Mutating a nanobody against a fungal cupin domain

A tyrosine on a strand of the target stands out at this site, with three consecutive residues of the nanobody's CDR3 loop gathered against it. The target is a cupin 2 conserved barrel domain-containing protein from Dikarya, possibly just one domain of it. All structures and binding changes described here were predicted by a computational model, and none was measured.

Target sequence: MSNHANTDAEKEVSSWGFQKVFTFVDKPAAYYKPHRHDGLTTHLILNGELHVQFPEDDEPKKQTFGAGARVNVAPNRLHEVWVGKDGCTMVIGEEYDN

Starting nanobody: EVQLQASGGGLVQAGGSLRLSCAASRSLLYYYLSGWYRQAPGKQRELVASITHLGDTDYPDSVKGRFAISRDNAENTVYLQMNSLKPEDTAVYYCNTRDPYGVDFWGQGTQVTVSS

Co-folded model of the target and the binder:
């Protein structure tokens, strides 16, 4: 188990009720095919962009999120992710049963 | 989608060592958490080691000091070094990795059997 010092952004995401909070720097133009997971997750964008689509929505639309945006993924909601060309730095919060 | 190939299991005498390998078909830089789990017959699957993208490791008390997890990002492989093995370590061992969007990927199991 590791317990490193939390940044202000990590403290903010923790204050939203997520027990597992970490910062991740994702690769430029990374792609994650549609998937689902059991728990609620959140992504607070600090730098760069994420492009996200929810294929099971009635009118799926790829949405772009930049710095300051909070991207939530509900339990079992199918989601597809593209990382911006300059990468994306984000604070991720996961609910505990995942 | 990533495919994980676990290997290195086998039969070993108590007190012995084994090294498990988990080769990923995609760069480990896509994943924030990798780990090894084990499951003995009639028991729930349990975590035995985890490592984050920052290199932070975690172990339950039952294996702490005996098992060591590591990541080789150049080889896209996660390792579990198991030392001072005991009969109660007998189980099928599974590797896992989790992406930053909350999705778990599992390898097929490799059997570890520790004889007394």

Residues are numbered sequentially along each chain, without an antibody numbering scheme. At the start, the nanobody's D99, P100 and Y101 surrounded that tyrosine, target Y32, while CDR1 and CDR2 met the strand carrying target F22, T23 and F24. Every mutation was made in the nanobody, and each mutant was built on and compared with the current lead, the best design up to that point.

The first mutant was Y31H+H53Y. In CDR1, Y31 only grazed target F24, while in CDR2, H53 packed against F24 and hydrogen-bonded to the backbone of target T23. The calculation strongly disfavored the pair, and no reliable pose emerged. A tyrosine may have been unable to reproduce the histidine's backbone bond, but the two mutations could not be judged separately.

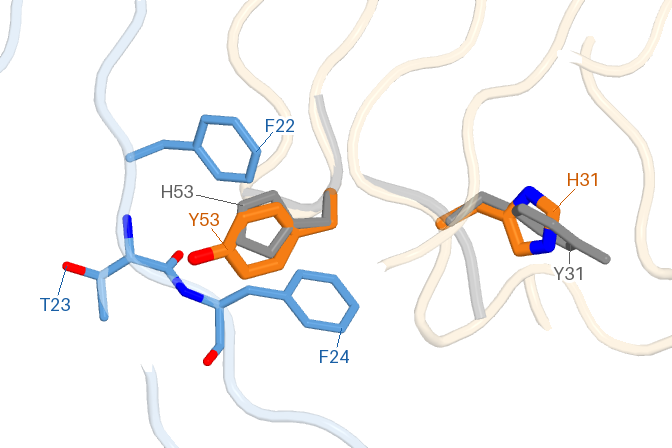
Y31H+H53Y laid onto the earlier pose near target F22, T23 and F24, with old side chains gray, new ones orange and target residues blue. Each close-up shows one of several predicted models, with close polar atoms joined by dashes; the text goes by what most predictions agree on, which may be fewer bonds.

L54Y replaced a CDR2 leucine that had no consistent contact with the target. The modelled interface improved, and this mutant became the current lead. The tyrosine packed against target H4 and hydrogen-bonded both to it and to the backbone of target T23. A longer side chain with a polar tip probably reached partners that leucine could not use.

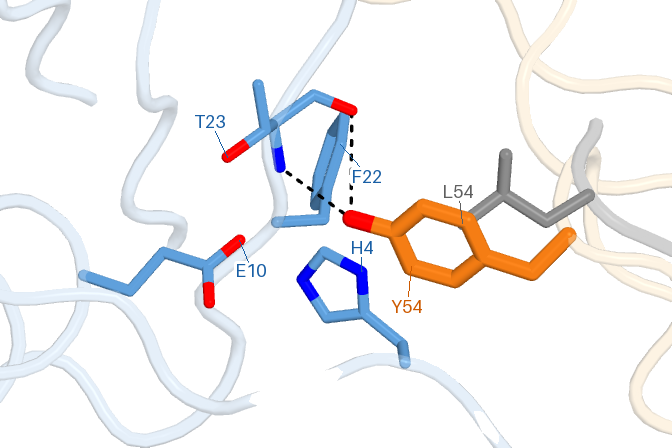
L54Y with target H4, E10, F22 and T23.

Y101R changed a CDR3 tyrosine that lay against target Y32, H35, H43, L50, V81 and M90. Its side chain hydrogen-bonded to target D26, and its backbone to target H35 and H37. The modelled interface deteriorated sharply, leaving no dependable pose. Arginine could in principle pair with D26, but a flexible, charged chain was probably a poor filling for this largely hydrophobic pocket.

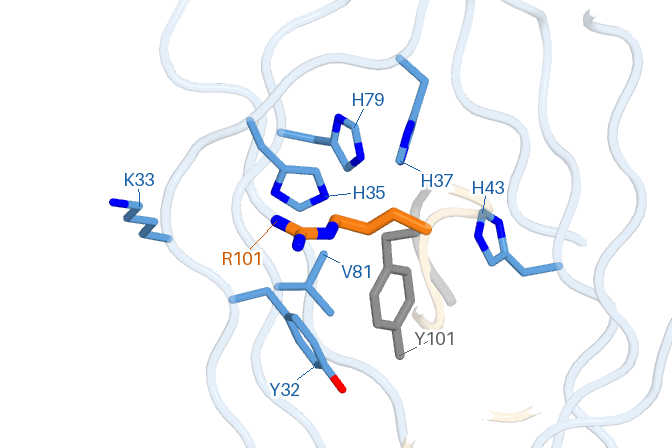
Y101R with target Y32, K33, H35, H37, H43, H79 and V81.

Nearby, D99G removed the side chain of an aspartate that rested on target Y32. This was heavily disfavored by the calculation, and the model could not place the nanobody with confidence. Besides giving up that packing, glycine makes a backbone more flexible, which may have unsettled the loop carrying P100 and Y101.

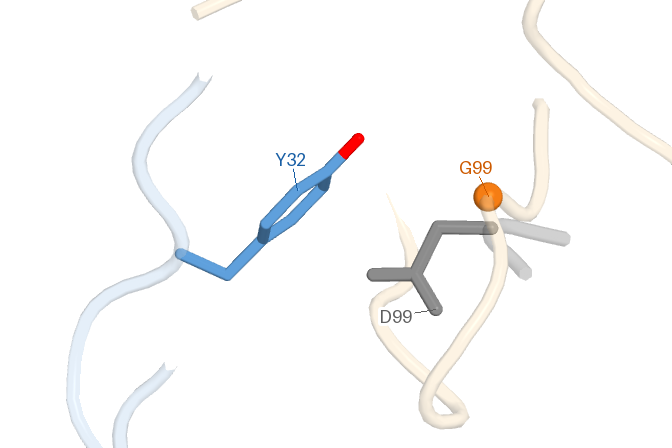
D99G with target Y32.

R26L+L29Y altered two CDR1 residues at the edge of the interface, where R26 brushed target Y31 and L29 brushed target F24 and K27. A large deterioration of the modelled interface followed, with no trustworthy pose. Such faint contacts did not explain the loss. Either mutation, or both, may have changed the shape of the loop.

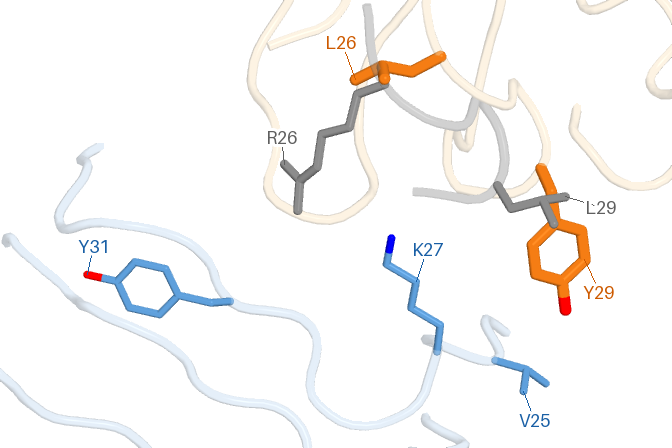
R26L+L29Y with target V25, K27 and Y31.

P100K put lysine in place of the CDR3 proline that packed against target F24 and Y32. The calculation disfavored it by a wide margin and settled on no convincing pose. Proline restrains the backbone and offers a compact nonpolar surface to aromatic rings, so lysine probably cost both properties while bringing charge into a hydrophobic spot.

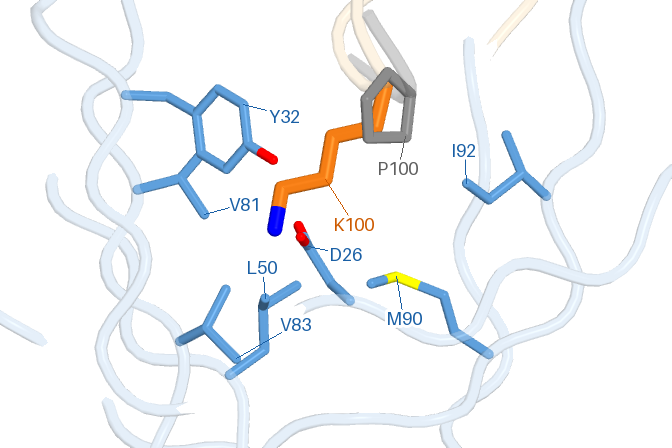
P100K laid onto the earlier pose, with target D26, Y32, L50, V81, V83, M90 and I92.

Y31F removed the hydroxyl from the CDR1 tyrosine that lightly touched target F24. The mutant was favored by the calculation and took over as the current lead, keeping L54Y. The phenylalanine touched F24 just as lightly, so target contacts did not account for the gain. The ring may have sat better within the nanobody's own loop.

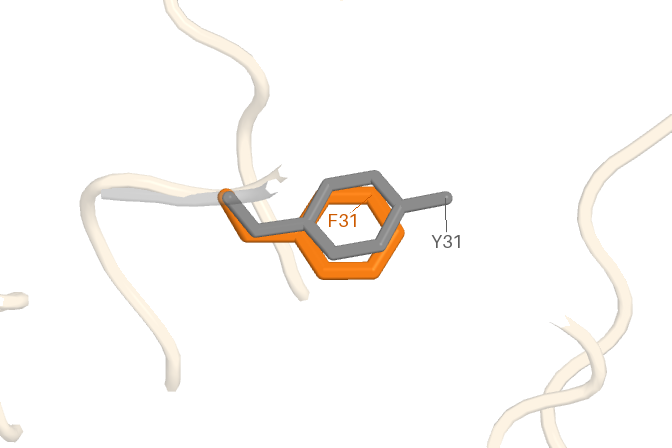
Y31F, with no target residue close enough to be drawn.

Y54F made the same chemical change in CDR2. In the current lead, Y54 packed against target H4 and F22 and hydrogen-bonded to target H4, E10 and the T23 backbone. Here the modelled interface deteriorated severely, and no reliable pose was found. The hydroxyl was probably what made a ring useful at this position. Since the starting leucine had managed without those bonds, a bulky ring with no polar tip may also have been a liability in itself.

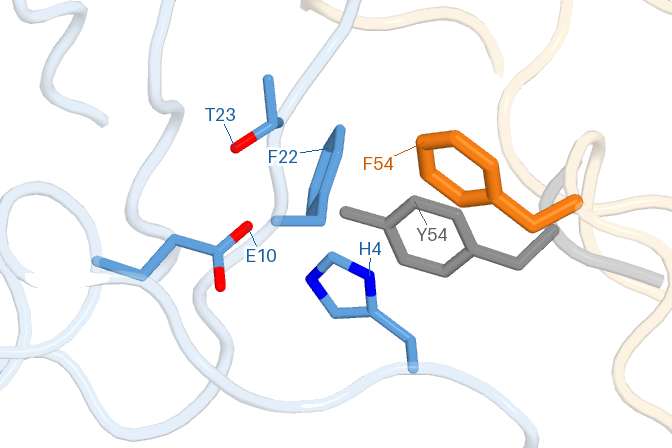
Y54F laid onto the earlier pose, with target H4, E10, F22 and T23.

V103Q exchanged a CDR3 valine that packed against target H35. The modelled interface improved, and the mutation joined L54Y and Y31F in the current lead. Glutamine kept the packing and added a hydrogen bond to H35. Histidine offers both a flat face and polar nitrogens, and the longer amide side chain apparently used both.

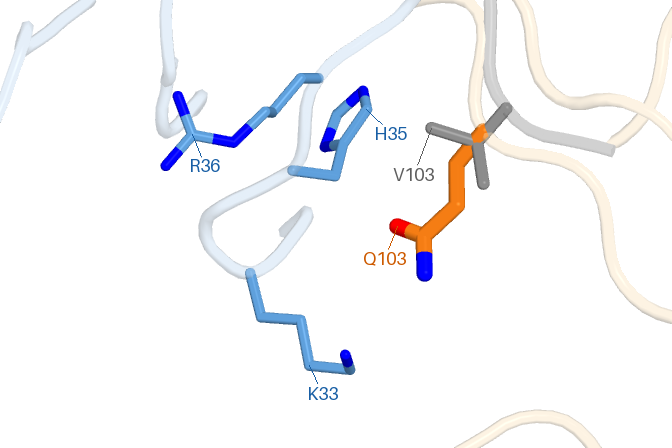
V103Q with target K33, H35 and R36.

Y101Q returned to the tyrosine that bonded to target D26 and packed among target Y32, H43, L50, V81 and M90. It was strongly disfavored by the calculation, which yielded no credible pose. Glutamine can donate a hydrogen bond, but it probably lacked the reach and broad nonpolar surface that this pocket needed.

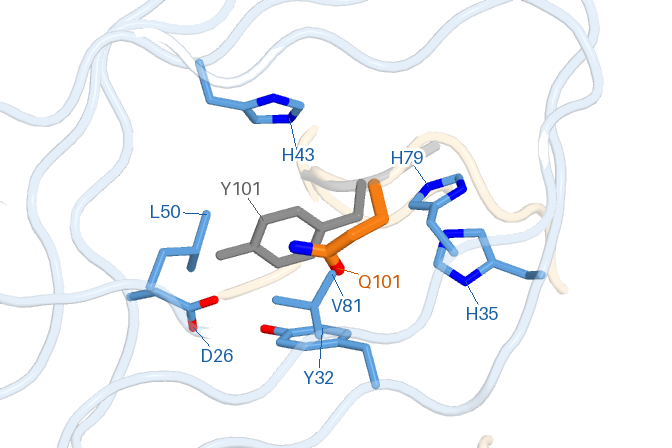
Y101Q laid onto the earlier pose, with target D26, Y32, H35, H43, L50, H79 and V81.

R98V shortened a CDR3 arginine that lay against target Y96 in the current lead and had formed a salt bridge with target E94 in the starting design. The modelled interface deteriorated greatly, and the nanobody's placement became uncertain. Because the arginine's partners varied between models, no single bond explained this. Its length and charge may have suited the target's acidic C-terminal stretch, or helped to support CDR3.

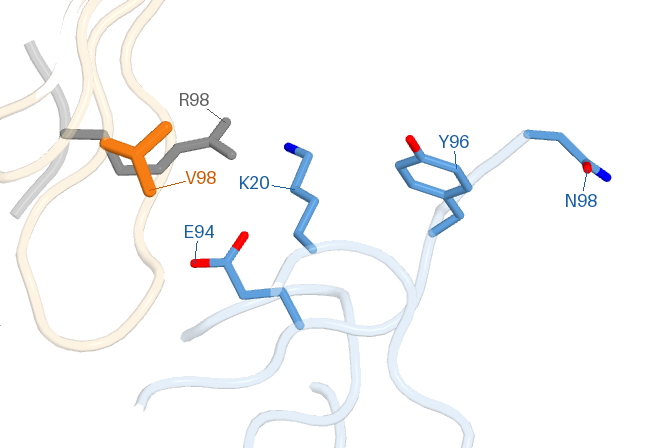
R98V with target K20, E94, Y96 and N98.

F31L+D56V combined changes in two loops. F31 grazed target F24, and D56 in CDR2 packed against and hydrogen-bonded to target S2. The calculation came out heavily against the pair. L31 still grazed F24, but V56 made no consistent contact. Elsewhere, nanobody Y30 gained packing against target D26, while nanobody L29 lost its packing against target K27. These shifts suggested that CDR1 had moved, though neither mutation could be singled out.

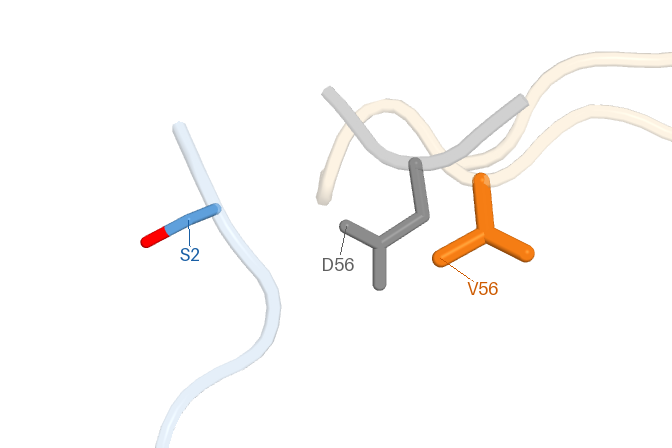
D56V with target S2.

S34M+T52D changed one residue in CDR1 and one in CDR2, neither in regular contact with the target. The calculation favored this mutant, and both mutations were carried into the current lead. The new residues made no regular contact either, and Y54 even lost its hydrogen bond to target H4. The contacts therefore left the gain unexplained. One or both mutations may have helped to position the loops.

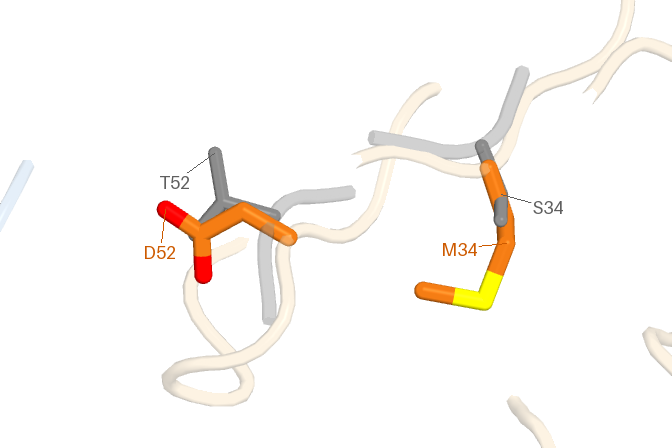
S34M+T52D, with no target residue close enough to be drawn.

T57Y enlarged a CDR2 threonine that had no stable contact with the target. The modelled interface was essentially unchanged, and the current lead kept its threonine. The new ring just reached target M1, and a glancing touch on a probably mobile chain end seemed to offer little.

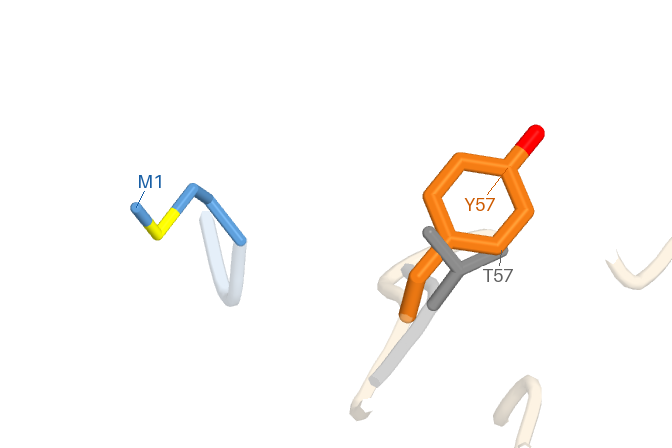
T57Y with target M1.

F31I placed a branched aliphatic side chain where phenylalanine skimmed target F24. The modelled interface deteriorated. Isoleucine skimmed F24 too, but in CDR3 the backbone of P100 lost a hydrogen bond to target H43. Position 31 thus seemed to act indirectly, with a nonpolar aromatic ring supporting the loops best among the residues tried.

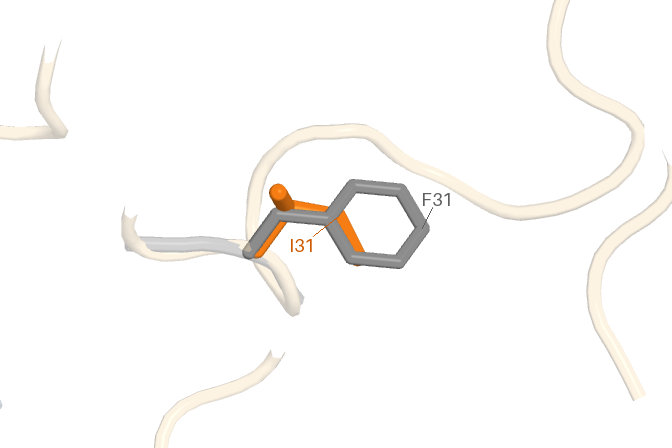
F31I, with no target residue close enough to be drawn.

Y101L offered a purely hydrophobic replacement for the tyrosine that filled the pocket and bonded to target D26. The calculation disfavored it strongly. Leucine packed against target Y32, H35 and V81 and kept a backbone bond to H35, but it reached none of target D26, H43, L50 or M90. The bonds from P100 to target H43 and from Q103 to target H35 also disappeared. Taken with the arginine and glutamine results, this suggested that the pocket needed ring bulk and a polar tip together.

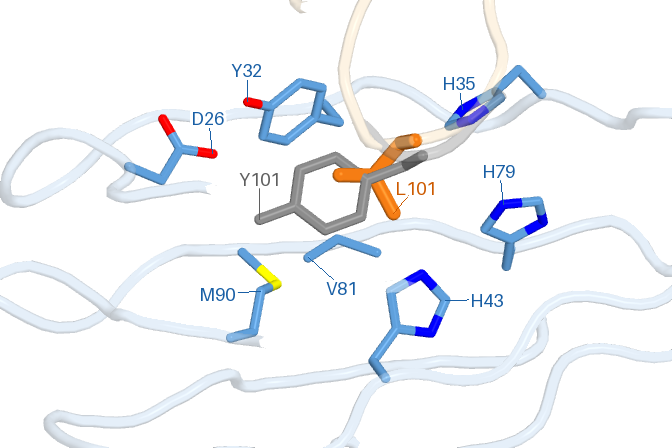
Y101L with target D26, Y32, H35, H43, H79, V81 and M90.

D56L replaced the aspartate that packed against target S2 and hydrogen-bonded to S2 and the backbone of target N3. The calculation showed no clear preference, so the current lead retained D56. Leucine gave up those bonds and packed against target M1 instead, apparently an even trade. This hinted that losing the aspartate was not the main problem in F31L+D56V, although valine might have behaved differently from leucine.

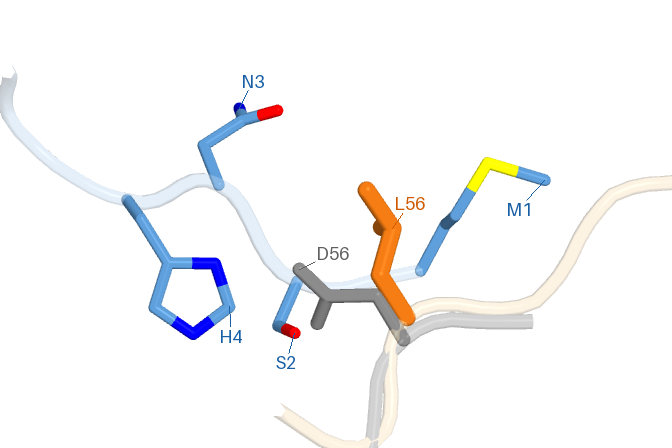
D56L with target M1, S2, N3 and H4.

Y32F took the hydroxyl from the nanobody's own Y32 in CDR1, which packed against target K20, F22, F24 and E94 and hydrogen-bonded to E94. The modelled interface deteriorated by a large amount. Phenylalanine still touched K20, F22 and E94, but lost F24 and the hydrogen bond. Nanobody H53 lost its hold on target T23 and F24, and nanobody Y30 moved from target K27 to F24. Nanobody D52 gained a salt bridge with target K20, while nanobody R26 came close to the like-charged K27. The bond to E94 had probably kept both CDR1 and CDR2 in register.

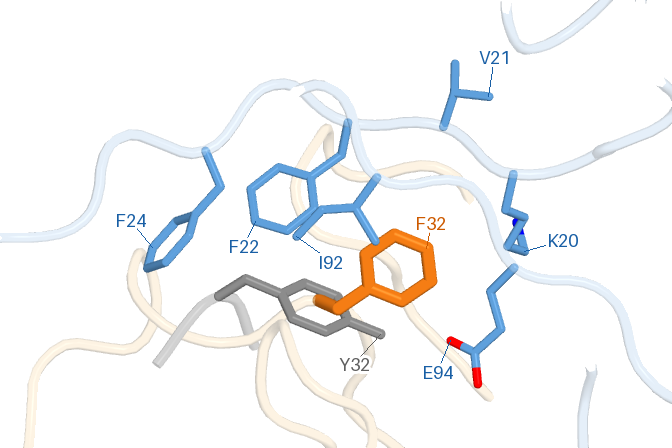
Nanobody Y32F with target K20, V21, F22, F24, I92 and E94.

The best design overall was Y31F+S34M+T52D+L54Y+V103Q. The calculation favored it greatly over the starting nanobody and predicted its interface with confidence.

Final nanobody: EVQLQASGGGLVQAGGSLRLSCAASRSLLYFYLMGWYRQAPGKQRELVASIDHYGDTDYPDSVKGRFAISRDNAENTVYLQMNSLKPEDTAVYYCNTRDPYGQDFWGQGTQVTVSS

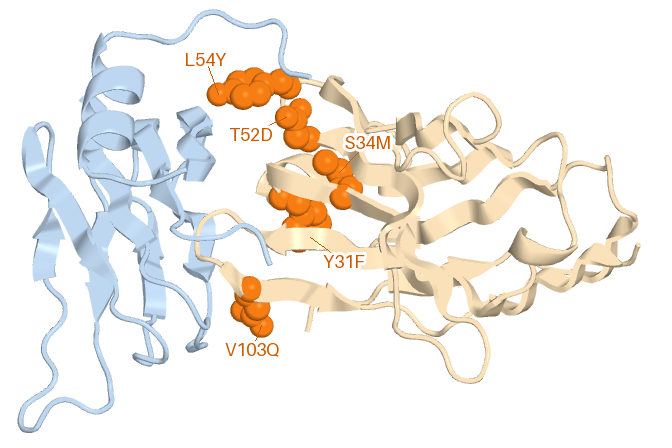
The whole final complex, with the target pale blue, the nanobody pale orange and side chains that differ from the start as orange spheres.

For this target, the predictions favored a CDR3 built around Y101, with its ring among target Y32, H43, L50, V81 and M90 and its hydroxyl bonded to target D26. They favored keeping R98, D99 and the compact, rigid P100 ahead of it, and placing a glutamine at 103 to pack against and bond to target H35. Along the target strand from F22 to F24, they favored tyrosines at nanobody positions 32 and 54, bonded to target E94 and the T23 backbone respectively. H53 also bonded to that backbone, though it was never changed alone.

Away from the main contacts, the predictions favored phenylalanine at nanobody position 31 and the M34 and D52 pair, while positions 56 and 57, near the target's N terminus, tolerated some variation. The changes to avoid were removing the hydroxyl at 32 or 54, putting a charged or smaller side chain at 101, loosening or trimming the preceding CDR3 residues, and replacing the ring at 31 with an aliphatic group.